Client: How does a helical binder grip a site made of exposed hydrophobic side chains and backbone groups that need hydrogen-bond partners? My target is a YmaF family protein from Clostridia.

Target sequence: MINNTISDFMNSLDDFSDLQDSNCDCRRKKCKPKCFKICECDCEDKCEDKCERQRHVHEFLGSTRLATYVGGVHNHRFAGVTSQAIPYGNSHVHKISVNTDYFSDHFHGICVVTGPAIDVGGGKHVHLVQGFTTVSECHKHSFIFTTLIENPIQ

Starting binder, a 91-residue minibinder: SNSSEDEEMYEQMAQAAMRTLLQRRARGSASSRDYKRFFRRFLRQLGFSGPRVFREGDRLVREFLRSRSSREMFQKFREFFRRIIEERRRQ

The two are predicted to dock like this:
């Protein structure tokens, strides 16, 4: 009787991958999403599963366009890192969830999904991001930017 | 939206395109075809297409690849976006 354990082994591969180099598992529903249900694991940066394996992320930075409110004409700056890749059609997208800088007694959220990947040659790509901030102080700002090229180690 | 908001939009479009092209150039070689394909896809995602727009875009990318002045190229990308957006509005 040799193969009674193959099913157990295959099942344990899923569990084992959760236990390798990480004590975090988003499948256990410890995550507290913010804007777009982006997973935020209590085990910190070791989350896997729908945060399964880190495929890649993109850094981004930019400025909003100007808007007017009672405090005057202004804009905001932002920077951050995207979510992991999310399959979308024949491509993928990322979620972005950050706050802008605090300026003129307020700030805004940026909670958007990127466009699909745009190849830049050499197996690298970026994403176009456009949209609006959350409303704060009865106004919002628009923005258009690309992510930086994904920065895989090596 | 008015012409002031349009100028900021042209600037952001130019900045997005230029930042990507510069980052790609700095990280290694890619063919002229790779840069042109990127910019056509970038334009499509912004809602622009057609042989005239793509031909002008290809020319702009070729000029970028030969240019030593990022400042001059930024102005040319901004002017490109201004022209294609204003052209659309007149139709």
């Amino acid at each position: 009787m040799i193969n009674n354990t193959i099913s157990d082994f295959m099942n344990s591969l899923d569990d084992f991958s959760d236990l390798q180099d990480s004590n975090c598992d988003c499948r256990r529903k410890k995550c507290k999403p913010k804007c777009f249900k982006i997973c935020e694991c209590d085990c910190e940066d070791k989350c896997e599963d729908k945060c399964e394996r880190q495929r890649h992320v993109h850094e981004f930075l930019g400025s909003t366009r100007l808007a007017t409110y009672v405090g005057g004409v202004h804009n905001h700056r932002f920077a951050g890192v995207t979510s992991q890749a999310i399959p979308y059609g024949n491509s993928h997208v990322h979620k972005i969830s950050v706050n802008t800088d605090y300026f003129s007694d307020h700030f805004h959220g940026i909670c958007v999904v990127t466009g699909p990947a745009i190849d830049v040659g050499g197996g690298k790509h970026v994403h176009l991001v456009q949209g609006f901030t959350t409303v704060s102080e009865c106004h919002k700002h628009s923005f258009i930017f690309t992510t930086l090229i994904e920065n895989p180690i090596q | 939206s008015n012409s002031s908001e349009d100028e900021e939009m042209y600037e952001q479009m130019a900045q997005a395109a230029m930042r990507t092209l510069l980052q790609r150039r700095a990280r290694g070689s890619a063919s002229s075809r790779d840069y042109k394909r990127f910019f056509r896809r970038f334009l499509r995602q912004l809602g622009f297409s057609g042989p005239r727009v793509f031909r002008e875009g290809d020319r702009l990318v070729r000029e970028f690849l030969r240019s030593r002045s990022s400042r001059e190229m930024f102005q040319k990308f901004r002017e490109f976006f201004r022209r294609i957006i204003e052209e659309r509005r007149r139709q």

Consultant: It has to cover the greasy patches while satisfying the polar groups it takes away from water. All structures and outcomes here are computed, and none of these binders has been made or measured. Each variant is compared with the working design, initially your starting binder.

Client: What happens with Q12N, R19K and L46V?

Consultant: That variant comes out far behind in the prediction, with no reliable placement. Before, binder Q12 and R19 in helix 1 hydrogen-bond to target backbone, and L46 in helix 2 rests on target L128. All three replacements are shorter, so lost reach is plausible, though none is individually to blame.

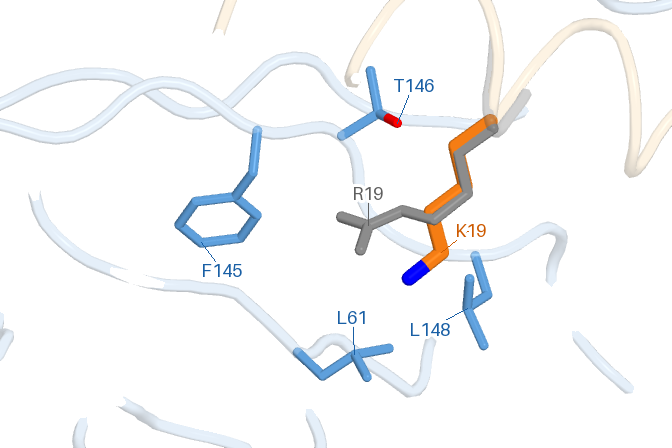
R19K overlaid on the earlier pose near target L61, T146 and L148, with the old side chain gray, the new orange and target residues blue. In every panel, a dashed line is a polar contact in that particular model; the discussion ignores those that don't recur across predictions.

Client: And R24W, D34S and L46Y?

Consultant: The modelled interaction gets much weaker, leaving the pose uncertain. Binder R24 in helix 1 normally bonds to the backbone of target V120 and G121, while D34 in helix 2 touches G121. The new rings may crowd the interface, but their effects can't be separated.

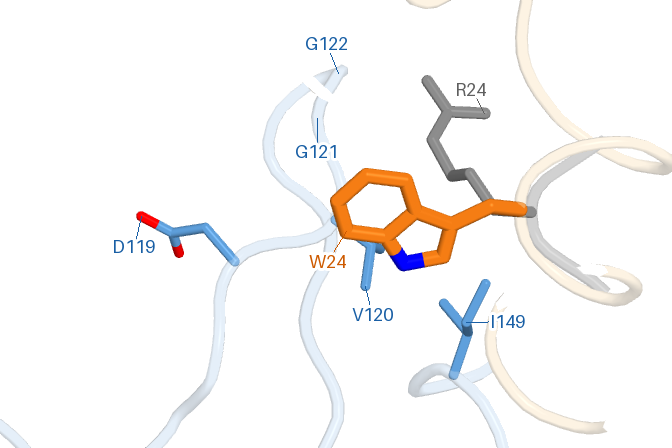
R24W overlaid on the earlier pose near target V120, G121 and I149.

Client: How about R19H, F42W and L46I?

Consultant: The binder is far less likely to bind, by the model, and finds no dependable pose. Besides changing R19, this reshapes the helix 2 residues covering target L128, with F42 also meeting T146. Staying hydrophobic may not guarantee a fit.

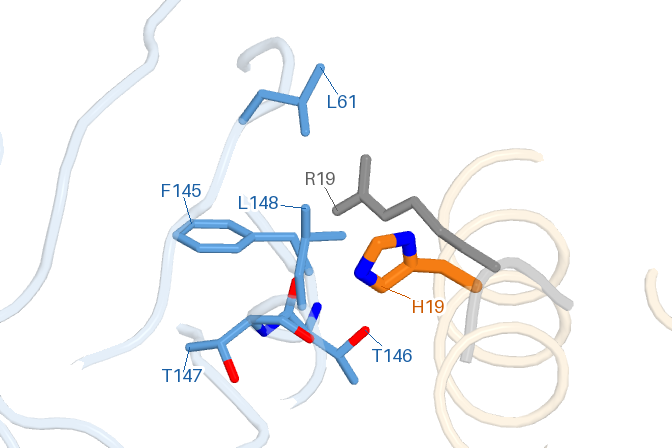
R19H overlaid on the earlier pose near target L61, T146 and L148.

Client: What about R19M alone?

Consultant: It is predicted to impair binding severely, and no convincing complex forms. The arginine lies against target L61 and L148 and hydrogen-bonds to the backbone of L61 and T146. Methionine offers a long greasy chain but cannot donate those bonds, which suggests that the guanidinium tip matters.

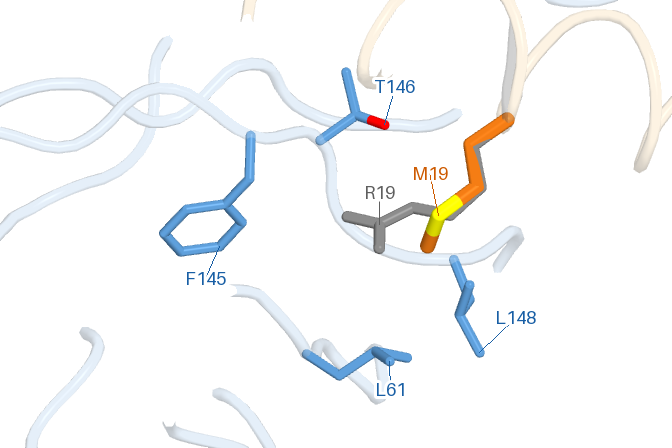
R19M beside target L61, F145, T146 and L148.

Client: And R41Q?

Consultant: It comes out far ahead in the prediction and becomes the working design. In helix 2, the arginine only grazes target A117 and I118, whereas glutamine settles against I118. A shorter, neutral side chain probably sits more comfortably beside that hydrophobic strand residue.

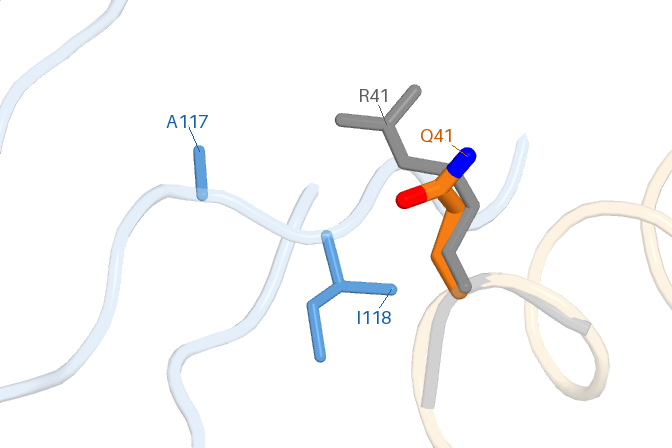
R41Q beside target A117 and I118.

Client: What do E8R, A16G and R24S do?

Consultant: Predicted binding is about unchanged, so they aren't kept. Along helix 1, position 8 loses its hold on target L66, position 16 leaves F145, and binder T20 loses its hydrogen bond to T146. Serine 24 still bonds to the backbone of target V120. The contacts don't explain why those losses cost so little.

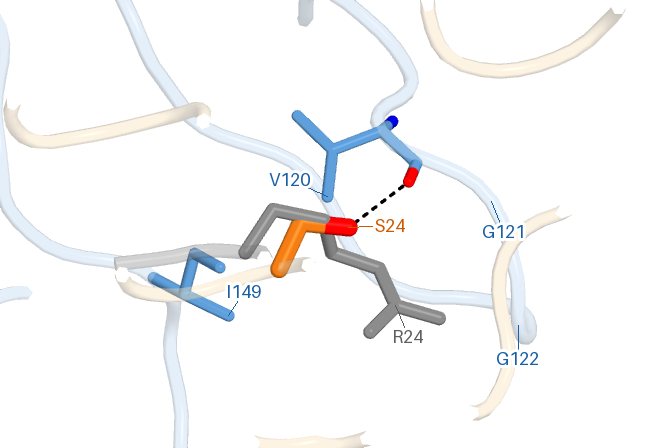
R24S beside target V120, G121 and I149.

Client: How do R27L, P51R and F77M fare?

Consultant: This variant is expected to be a stronger binder, and all three mutations enter the working design. Leucine 27 in helix 1 keeps the contact with target I149 while removing a positive charge near target K124. Relieved repulsion is a reasonable guess. Positions 51 and 77, in helices 3 and 4, make no lasting target contact but could contribute indirectly.

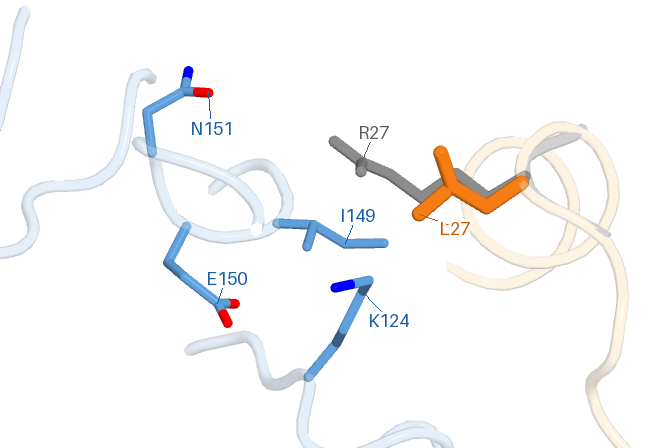
R27L beside target K124 and I149.

Client: And R24M?

Consultant: The modelled interaction holds roughly level, and R24 stays. Methionine still leans on target V120 but gives up the backbone bonds to V120 and G121 and the contact with I149. Those seem dispensable here.

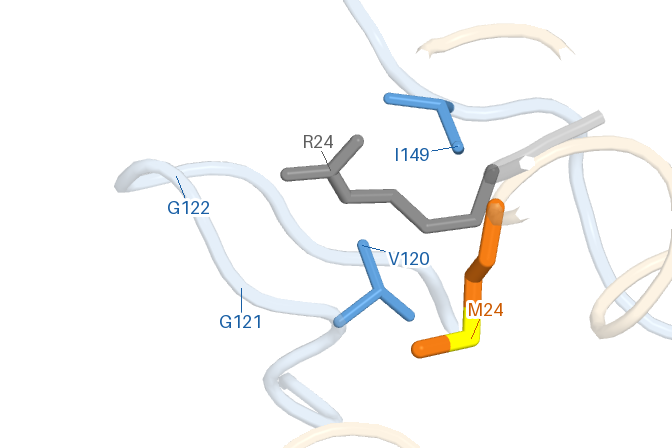
R24M beside target V120, G121 and I149.

Client: What if I remove a side chain with Q12G?

Consultant: The prediction hardly moves, so the working design stands. Glycine loses glutamine's bonds to target R65 and to the backbone of S63 and I144. Meanwhile binder E8 gains a salt bridge with R65, and binder Q15 a hydrogen bond to it, so neighbours may compensate.

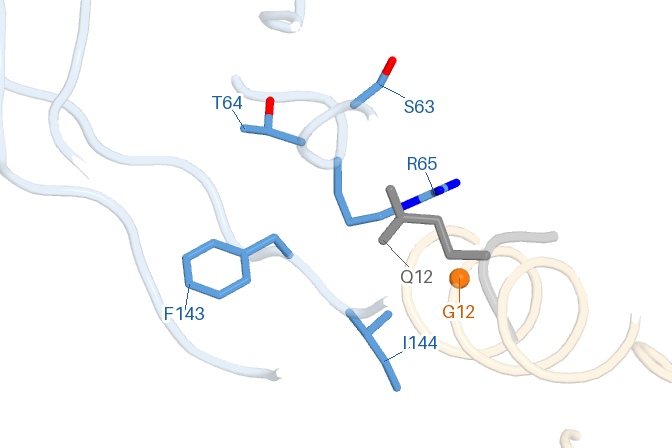
Q12G beside target S63, R65 and I144.

Client: And E8K, Q12F and R19I together?

Consultant: Expect a much weaker binder, going by the model. Lysine 8 just brushes target R65, phenylalanine 12 lies against T64 and R65 without glutamine's hydrogen bonds, and isoleucine 19 loses steady contact. Given R19M, losing that arginine could be enough, although this variant doesn't isolate it.

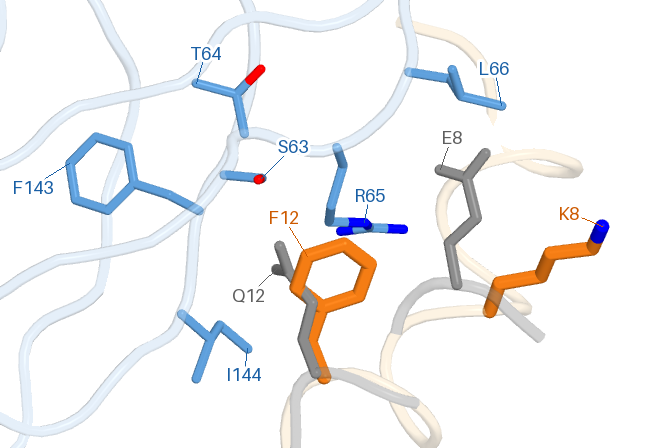
Q12F and E8K beside target T64, R65, L66 and I144.

Client: How does R24Q compare?

Consultant: It is about as likely to bind, by the model, and isn't adopted. Glutamine keeps the packing and backbone bond at target V120, but drops G121 and I149. As with methionine, contact with V120 appears sufficient.

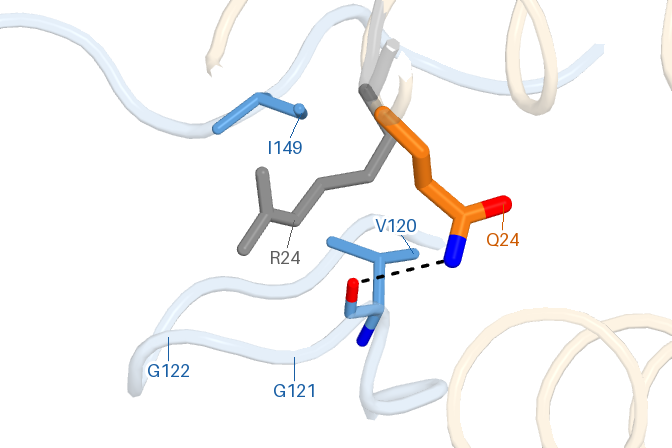
R24Q beside target V120, G121 and I149.

Client: What about F38R?

Consultant: It falls far behind in the prediction. The phenylalanine in helix 2 covers target I118 and V120; arginine makes no stable contact, and the binder sits differently. A charged group is probably a poor substitute on that nonpolar patch.

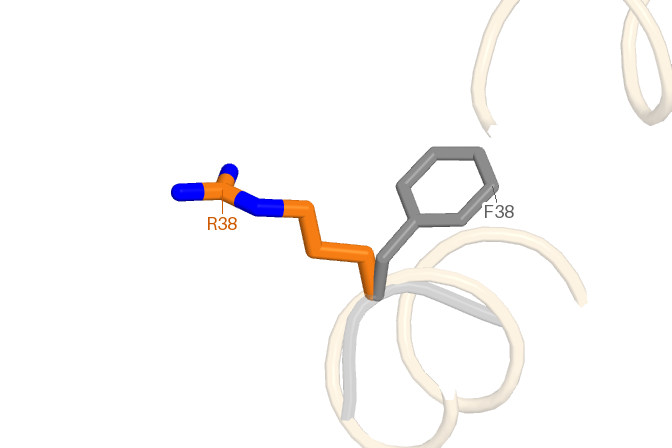
F38R, with the old binder overlaid on the new pose and no target residue near enough to draw.

Client: And F42A?

Consultant: Binding is predicted to suffer badly, with no trustworthy pose. Alanine can't fill the space the ring occupies against target L128 and T146, so it likely leaves a gap at the heart of the interface.

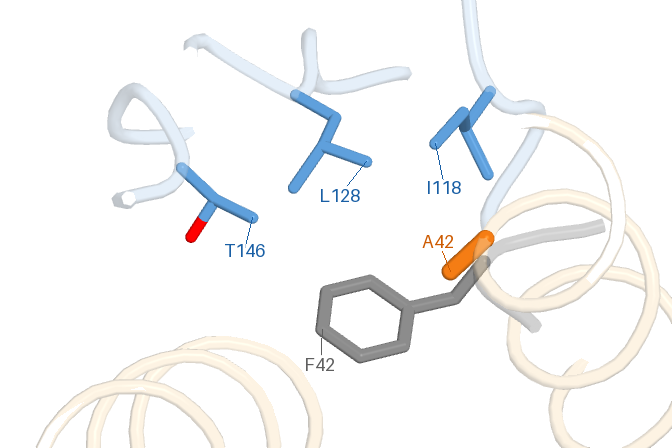
F42A beside target I118, L128 and T146.

Client: What comes of Q23E, L27E and E56D?

Consultant: The variant ties with the working design in the prediction and isn't carried forward. Glutamate 23 in helix 1 preserves the contacts with target L148 and I149. Glutamate 27 trades I149 for a salt bridge with target K124, while position 56 in helix 3 stays off the target. An exposed ion pair may simply repay the lost packing.

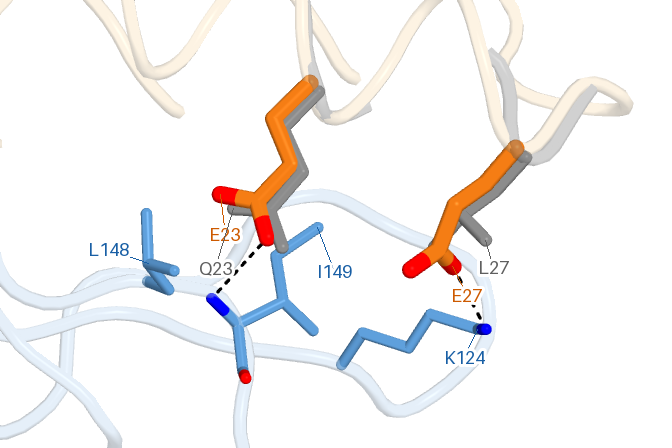
Q23E and L27E beside target K124, L148 and I149.

Client: And E8T?

Consultant: The modelled interaction gets weaker. Threonine still touches target R65 but loses the packing and backbone bond at L66. Shorter reach may matter, yet the variant containing E8R also lets go of L66 without a net cost, so that explanation is incomplete.

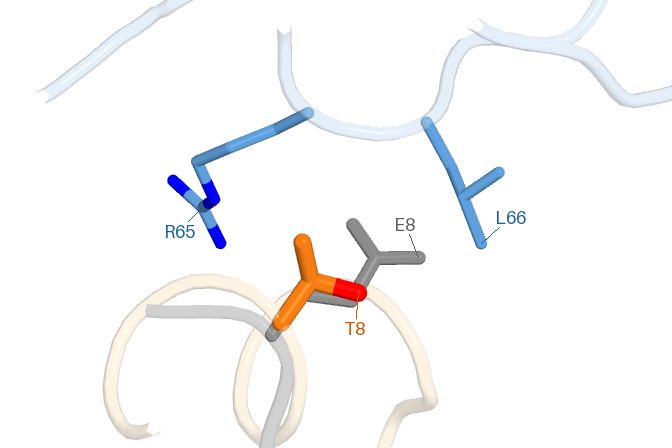
E8T beside target R65 and L66.

Client: How about Q12E, T20R and L27F?

Consultant: They are predicted to impair binding greatly. The binder shifts: glutamate 12 forms a salt bridge with target R65, arginine 20 meets L61 instead of V126 and T146, and phenylalanine 27 loses I149. A large charged residue may not fit threonine's spot in helix 1, though any of the three could be responsible.

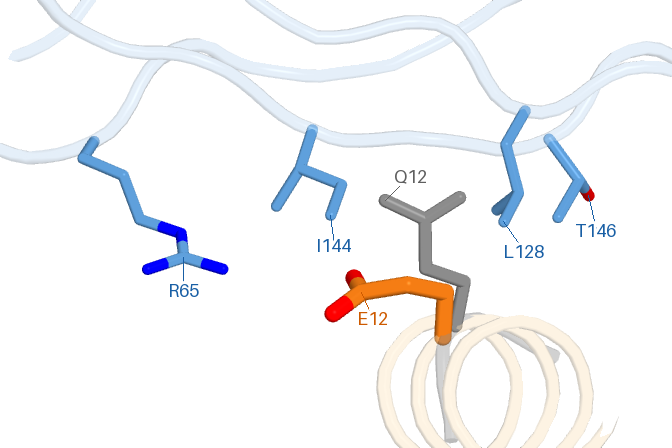
Q12E near target R65, I144 and T146, with the old binder overlaid on the new pose.

Client: Which design is best overall?

Consultant: The one carrying R41Q, R27L, P51R and F77M, which is expected to be a much stronger binder than the start. In its confidently modelled interface, binder Q41 also hydrogen-bonds to the backbone of target D119.

Final sequence: SNSSEDEEMYEQMAQAAMRTLLQRRALGSASSRDYKRFFRQFLRQLGFSGRRVFREGDRLVREFLRSRSSREMFQKMREFFRRIIEERRRQ

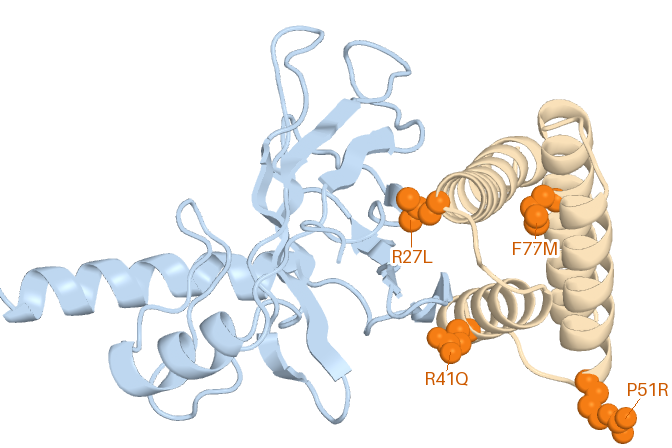
The final complex, with the target pale blue, the binder pale orange and side chains differing from the start as orange spheres.

Client: So what does this target want?

Consultant: The predictions favor arginine at binder position 19, reaching the backbone of target L61 and T146, and phenylalanines at 38 and 42, covering target I118, V120 and L128. They favor glutamine at 41 against I118, glutamate over threonine at 8 and, less certainly, no positive charge at 27 near target K124. T20 and L46 are sensible to keep, though neither is changed alone. Position 24 accepts methionine or glutamine, and 12 tolerates glycine. Avoid replacing R19, putting a charge at 38, shrinking 42, or assuming that a new salt bridge will improve predicted binding.